User: The target is the head completion/stabilization protein of Enterobacteriaceae.

Target sequence: MNHPSMPFSGRGIEYQNVPVKNGISFWPDLNLAEFQKQRALPPNMDNSVMVIALLASVKEINDALGDVVRTHSAKGYATAKDVPGASAGDENELTAQYKKAVYARAKADLMGEFQTIGRRDTIPGQEGSDTRESLLAEASLVLRNMQGYGRVGIYKI

Starting minibinder: SRELLERILYEFGMSEPWVEERMKELGFSPEEIDGLDENMSDRELARFLIAFAMEMSRRRRRRGQ

Folding the sequences together gives this model.
């Protein structure tokens, strides 16, 4: 949770802050608690399951963004955080897009395997029609936006 | 896919023989286990290892953990 009331007093829900190292210094590391909070994952899912999904997602996303890294590195930016753009808090436009793609892709894999081995309800929500396919589409759209952003550095709508 | 497998094994301190033995105990077929070596794309490997991890998690819960 955030600012609010009393996260540091030890009263809130305990997320496990498991860092997931990226392996490519240009991209930020990921975090299991961040993944769980942003994607509303089932509370009883084992950490190892989620970490494996994150590692696989990181590999796939990093492979797709090789040209983006090369383009920014050629401009002298050592990390995605160094790339100019809109920012808020600890994220800038590029790091936020990166994490959105990674977390969406990872959740898509988790949903696919959940459906295969017998359904256990995640919370049926307002996105009740969200599916593995919609998460894959979200990740793909974000990746395309990043790949256009990493090109000749021109306005992109 | 070998790179992804090796990263996962490293991250969890697992050896490939250990994973294969656990897969046999969980009922994975020899073809599925052999696929770890070279016949899976990264996507296939990820789905396979996620399923493996989910089965390990389910087994642990049934032991009353």

All structures and outcomes here come from predictions, and none reflects a measured affinity.

The first step changes the binder with A46M, where Ala46 only grazes target Ala56. Does it help, hurt or make no difference?

Model: It hurts predicted binding badly, and the binder has no reliable placement. Methionine may be too long for the space available.

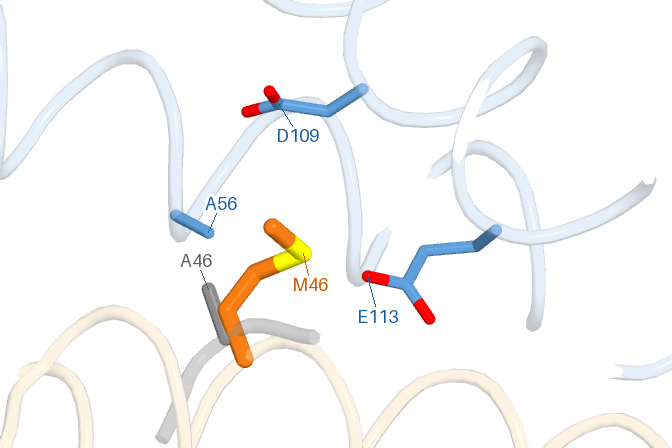
A46M beside target Ala56, Asp109 and Glu113, with the old side chain gray, the new one orange and target residues blue. Here and below, any dashes link polar atoms that lie close in one sampled model; some don't hold up in repeat predictions, and the text doesn't count them.

User: Binder Glu11 rests on target Leu55, and binder Glu55 brushes target Ile117. Do E11R and E55R together leave affinity intact?

Model: No, predicted affinity drops sharply, with no dependable binding mode. Either charge reversal could be responsible.

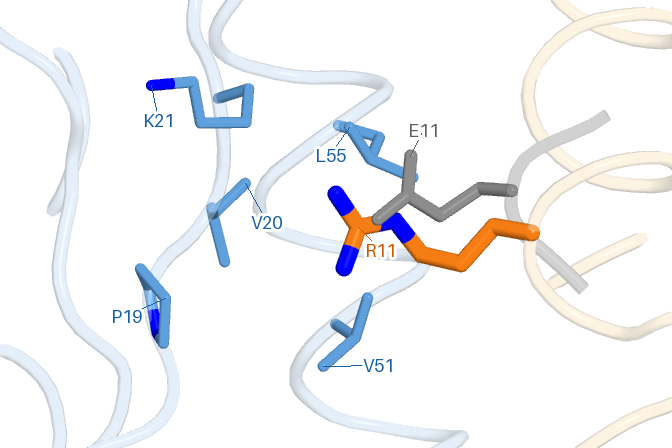
E11R with target Pro19, Lys21, Val51 and Leu55.

User: Binder Lys24 has no lasting target contact. Does K24R favour or disfavour binding?

Model: It does neither in the predictions, so the parent sequence stays. Arginine keeps the charge and likewise makes no stable contact.

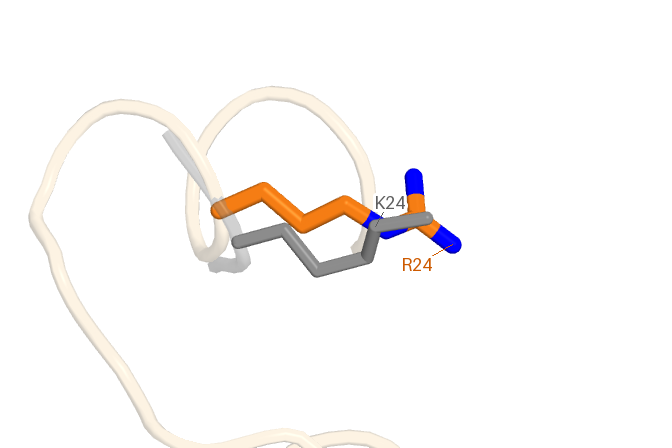
K24R, with no target residue close enough to show.

User: Rate E11D, F12I and L49F together. Binder Glu11 touches target Leu55, Phe12 covers target Ser48, Val51 and Ile52, and Leu49 skims target Ile52.

Model: They hurt heavily, leaving the modelled placement uncertain. Reshaping three side chains may spoil the fit to this largely hydrophobic patch, but none can be singled out.

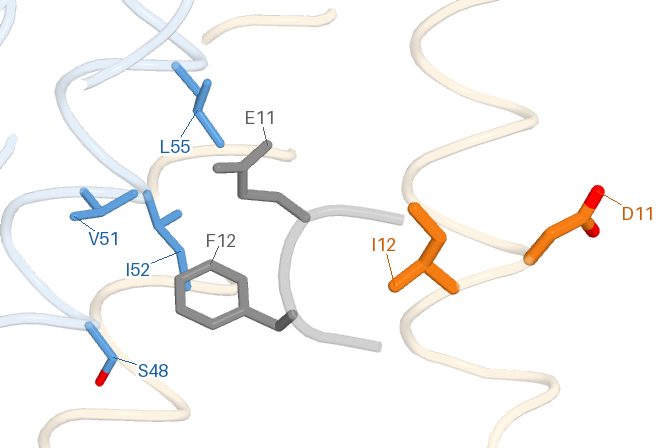
F12I and E11D, overlaid on the earlier pose, with target Ser48, Val51, Ile52 and Leu55.

User: Binder Met23 makes no regular target contact. Does affinity survive M23L?

Model: No, predicted affinity falls steeply. Leucine makes no regular contact either, so the contacts don't explain the loss.

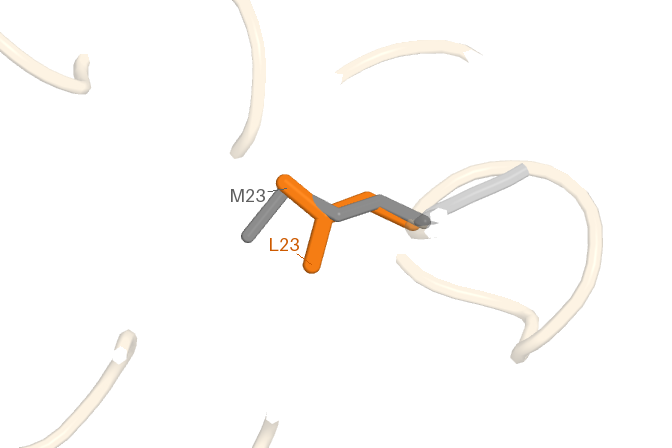
M23L, with the old binder overlaid on the new pose and no target residue nearby.

User: Binder Ser57 touches and hydrogen-bonds to target Asp46. Comment on whether S57R favours binding.

Model: It strongly disfavours predicted binding, and no convincing complex emerges. Arginine could pair with aspartate in principle, but probably lacks room here.

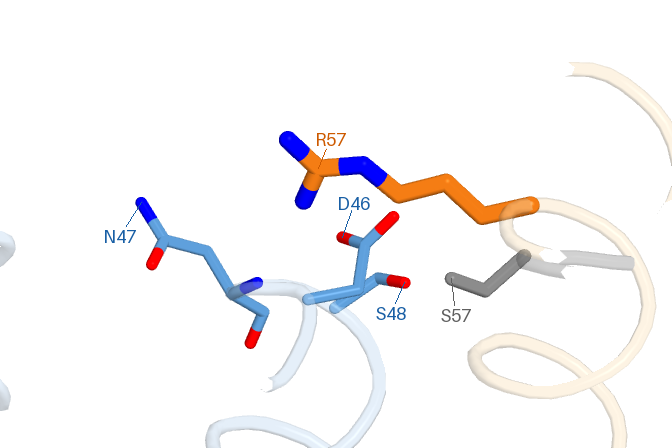
S57R, overlaid on the earlier pose, with target Asp46, Asn47 and Ser48.

User: Binder Arg47 lies against target Glu113 and forms a salt bridge with it. Is R47Q helpful, harmful or neutral?

Model: Very harmful in the predictions, which cannot place the binder reliably. Glutamine is shorter and uncharged, so it may suit this acidic spot less well.

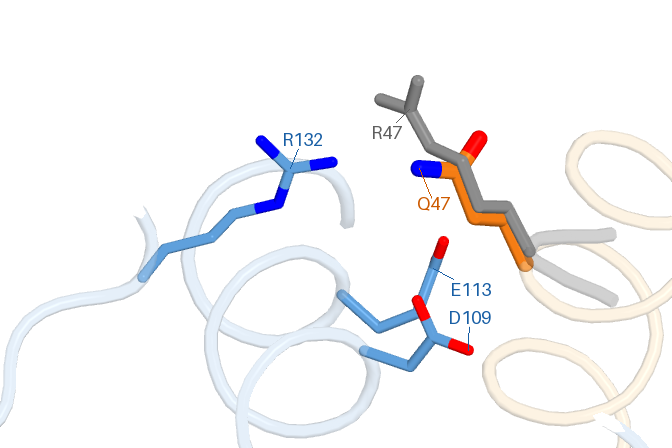
R47Q with target Asp109, Glu113 and Arg132.

User: Binder Leu4 sits against target Ala56 and Lys59. Does L4R preserve affinity?

Model: No, predicted affinity drops greatly, and the docking becomes uncertain. Arginine likely fits poorly and puts a positive charge beside target Lys59.

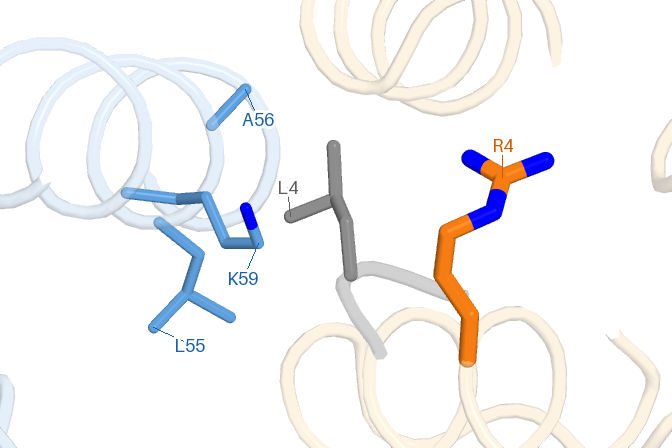
L4R, overlaid on the earlier pose, with target Leu55, Ala56 and Lys59.

User: Does L4W, replacing that same leucine against target Ala56 and Lys59, favour or disfavour binding?

Model: It strongly disfavours predicted binding, again without a trustworthy pose. Tryptophan is hydrophobic but bulky, which suggests that size matters here.

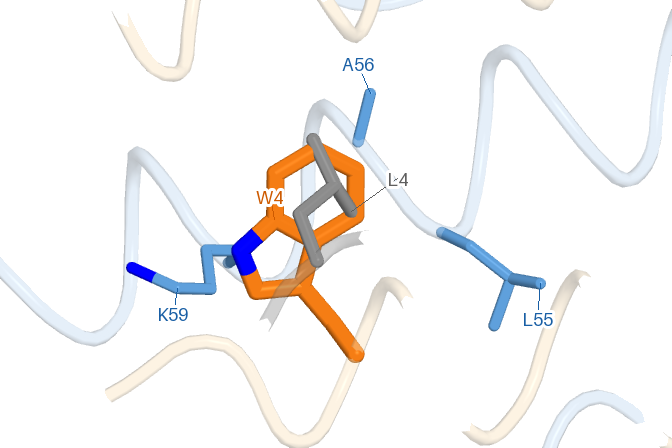
L4W, overlaid on the earlier pose, with target Leu55, Ala56 and Lys59.

User: Rate F12L alone, at the binder phenylalanine covering target Ser48, Val51 and Ile52.

Model: It helps predicted binding and becomes the parent sequence. Leucine keeps those contacts, while binder Leu49 and Ile50 settle onto target Ile52, and Ile50 also reaches target Leu110. The smaller side chain may let both binder helices seat better. The isoleucine tried earlier has a different shape and came with other changes.

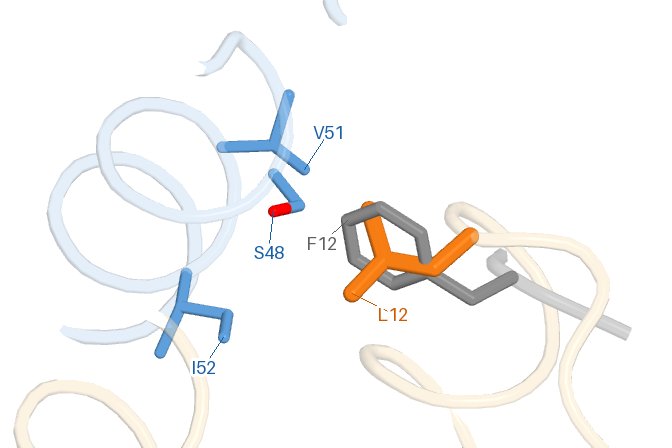
F12L with target Ser48, Val51 and Ile52.

User: Binder Leu49 now rests on target Ile52, and Ala53 on target Val49. Do L49S and A53M leave affinity intact?

Model: No, predicted affinity falls sharply, with no clear binding mode. Serine may give up hydrophobic contact, methionine may crowd target Val49, or both.

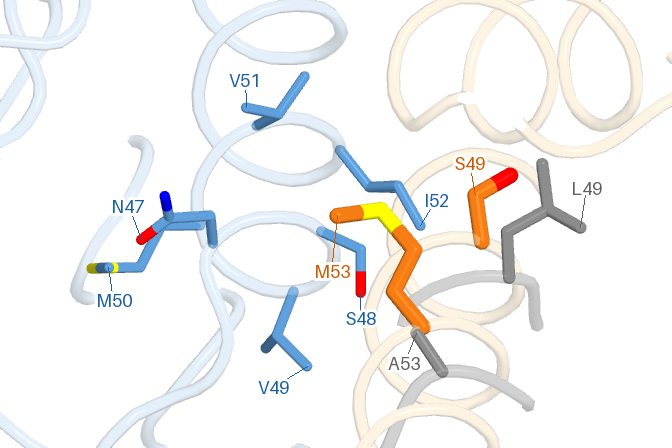
A53M and L49S, overlaid on the earlier pose, with target Ser48, Val49 and Ile52.

User: In this parent sequence, binder Ser57 touches target Asp46 without the hydrogen bond. Does S57R favour binding here?

Model: It strongly disfavours predicted binding, and the placement is again unreliable. That points to crowding more than to the loss of a hydrogen bond.

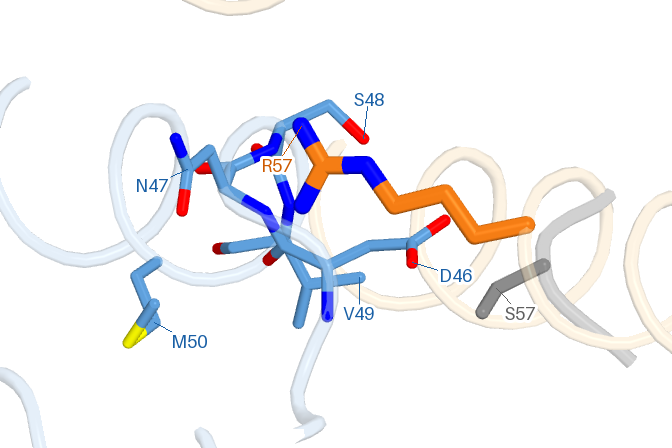
S57R, overlaid on the earlier pose, with target Asp46, Ser48 and Val49.

User: Binder Glu11 leans on target Leu55, while Arg59 has no persistent target contact. Do E11Q and R59A help or hurt?

Model: They help predicted binding, and both enter the parent sequence. Gln11 hydrogen-bonds to the backbone of target Pro19 and touches target Val51 and Leu55, while Ala59 stays free of the target. Binder Leu4 gains target Leu55, Arg7 loses it, and Ile50 loses target Leu110. Glutamine's amide can donate a hydrogen bond that glutamate cannot, a plausible benefit, though neither change is tested alone.

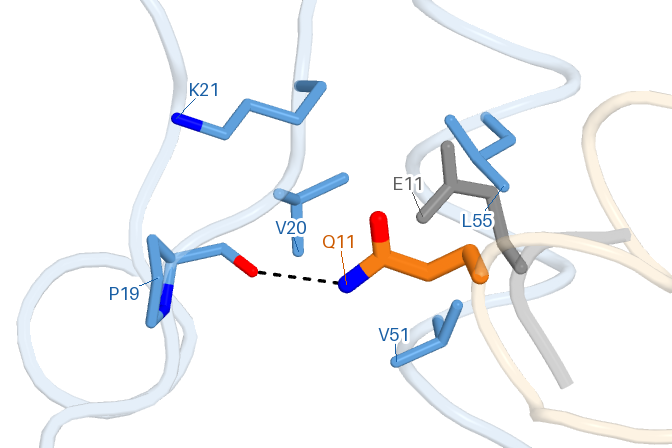
E11Q with target Pro19, Val51 and Leu55.

User: Binder Asp34 makes no lasting target contact, Ala51 grazes target Glu113, and Met54 now touches target Val49 and Glu113. Does affinity hold with D34Q, A51R and M54I?

Model: Predicted affinity actually increases, and all three join the parent sequence. Ile54 keeps both contacts and adds target Phe114 and Ile117, Arg51 lies against target Ile117, and Gln34 makes no stable contact. Binder Arg61 regains a hydrogen bond to the backbone of target Asn44. Fuller coverage of the hydrophobic patch may explain the gain, but the credit belongs to the set.

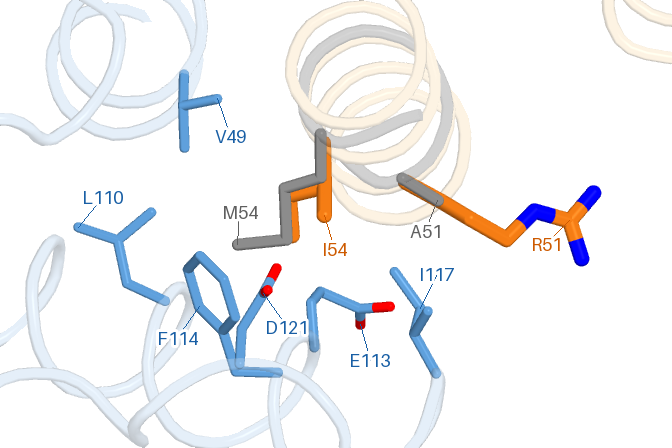
M54I and A51R with target Val49, Glu113, Phe114 and Ile117.

User: Comment on I8V, R51W and R60Q together. Binder Ile8 touches target Ile52 and Leu55, Arg51 touches target Ile117, and Arg60 forms a salt bridge with target Asp46.

Model: They strongly disfavour predicted binding, leaving no credible pose. Reduced packing from valine, tryptophan's bulk and the lost charge pair could each contribute.

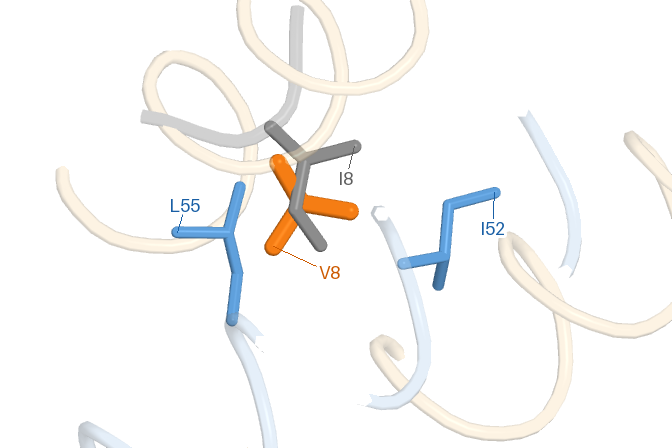
I8V, overlaid on the earlier pose, with target Ile52 and Leu55.

User: Binder Leu4 now sits on target Leu55 and Ala56, and Arg58 touches target Asp121 and forms a salt bridge with it. Rate L4Y with R58Q.

Model: They hurt predicted binding badly. Tyr4 touches target Lys59 instead, and Gln58 has only a hydrogen bond to target Asp121. Binder Ile8 loses target Ile52, while Gln11 moves from target Pro19 and Val51 to Lys21. The ring may displace the binder's first helix, and the lost salt bridge may add to the cost.

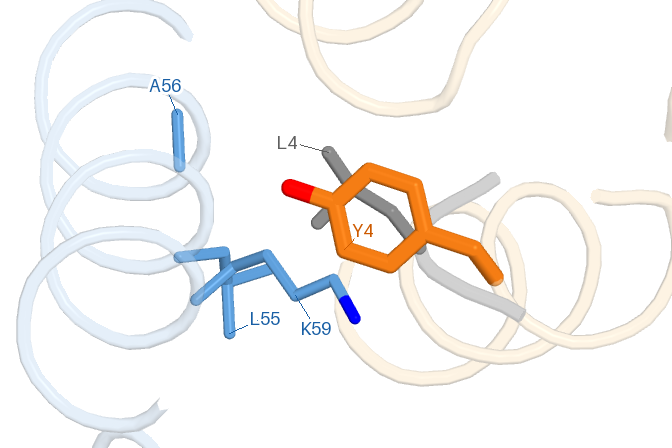
L4Y with target Leu55, Ala56 and Lys59.

User: Binder Asp42 touches target Lys59 in a salt bridge, but also sits near the like charge of target Asp63. Does D42F leave affinity intact?

Model: No, predicted affinity drops. Phe42 lies against target Lys59 and Glu60, but removing the repulsion apparently doesn't repay the lost salt bridge.

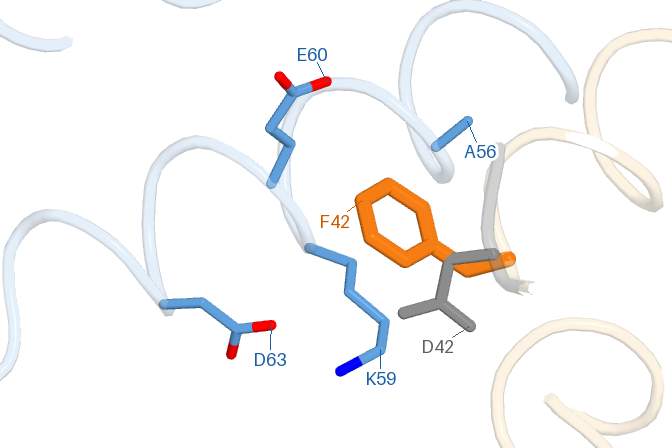
D42F with target Lys59, Glu60 and Asp63.

User: Binder Leu4 contacts target Leu55 and Ala56, and Arg47 now touches target Glu113 without a salt bridge. Does L4Y with R47M favour binding?

Model: The pair disfavours predicted binding, though less than L4Y with R58Q. Met47 touches target Asp109 and Glu113, and binder Ala46 meets target Ala56. Tyr4 again moves to target Lys59, with the same shifts at binder Ile8 and Gln11. That repetition implicates tyrosine in the rearrangement, while methionine's own effect stays unclear.

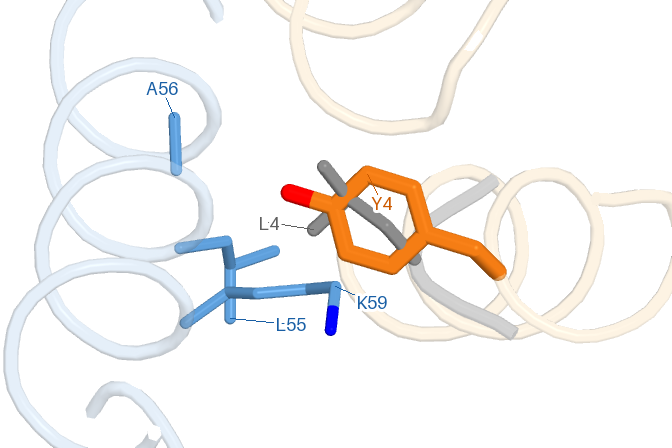
L4Y with target Leu55, Ala56 and Lys59.

User: Binder Arg7 hydrogen-bonds to the backbone of target Lys21 and Asn22. Arg43 forms salt bridges with target Glu60 and Asp109, near the like charge of target Arg105. Rate R7K with R43L.

Model: They hurt predicted binding. Lys7 trades its hydrogen bonds for contact with target Leu55, and Leu43 merely brushes target Arg105. Either set of lost polar contacts could account for the decline.

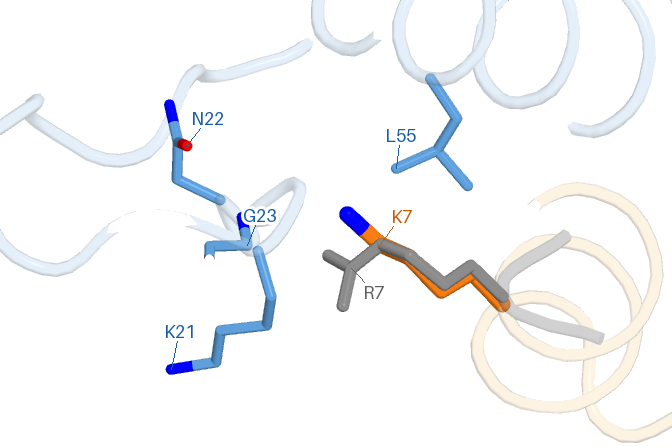
R7K with target Lys21, Asn22 and Leu55.

User: Which design is best overall?

Model: The one carrying E11Q, F12L, D34Q, A51R, M54I and R59A. Its predicted binding is far better than at the start, and its interface is modelled with confidence.

Final sequence: SRELLERILYQLGMSEPWVEERMKELGFSPEEIQGLDENMSDRELARFLIRFAIEMSRARRRRGQ

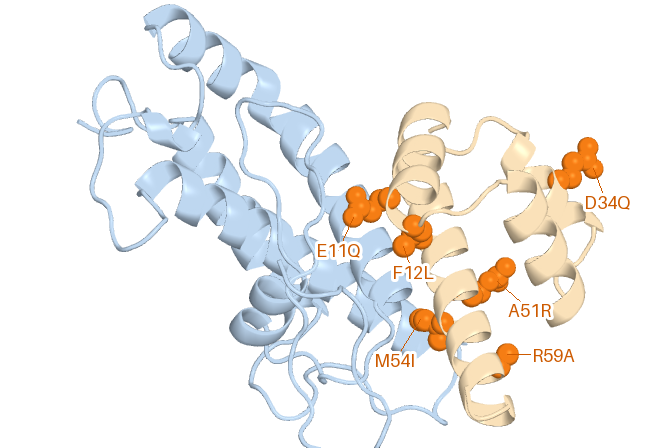
The final complex, with the target pale blue, the binder pale orange and changed side chains as orange spheres.

User: What does this target want from a binder?

Model: The predictions favour aliphatic side chains on its hydrophobic surface. Binder Leu4, Ile8 and Leu12 cover the target helix from Ser48 to Ala56. Binder Leu49, Ile50, Ala53 and Ile54 meet target Val49, Ile52 and Ala53 and extend to Phe114 and Ile117, with binder Arg51 alongside.

Around that core, they favour hydrogen-bond donors at binder Arg7, Gln11 and Arg61, facing target loop backbone. They also favour complementary charges: binder Asp42 with target Lys59, Arg43 with Glu60 and Asp109, Arg58 with Asp121, Arg60 with Asp46, and Arg47 beside Glu113. Many of these preferences rest on contacts or combined changes, so they are tentative.

The predictions argue against bulky residues at binder position 4, long side chains replacing binder Ala46 or Ser57, and giving up salt bridges for neutral contacts. They also favour keeping binder Met23, even though it makes no lasting contact with the target.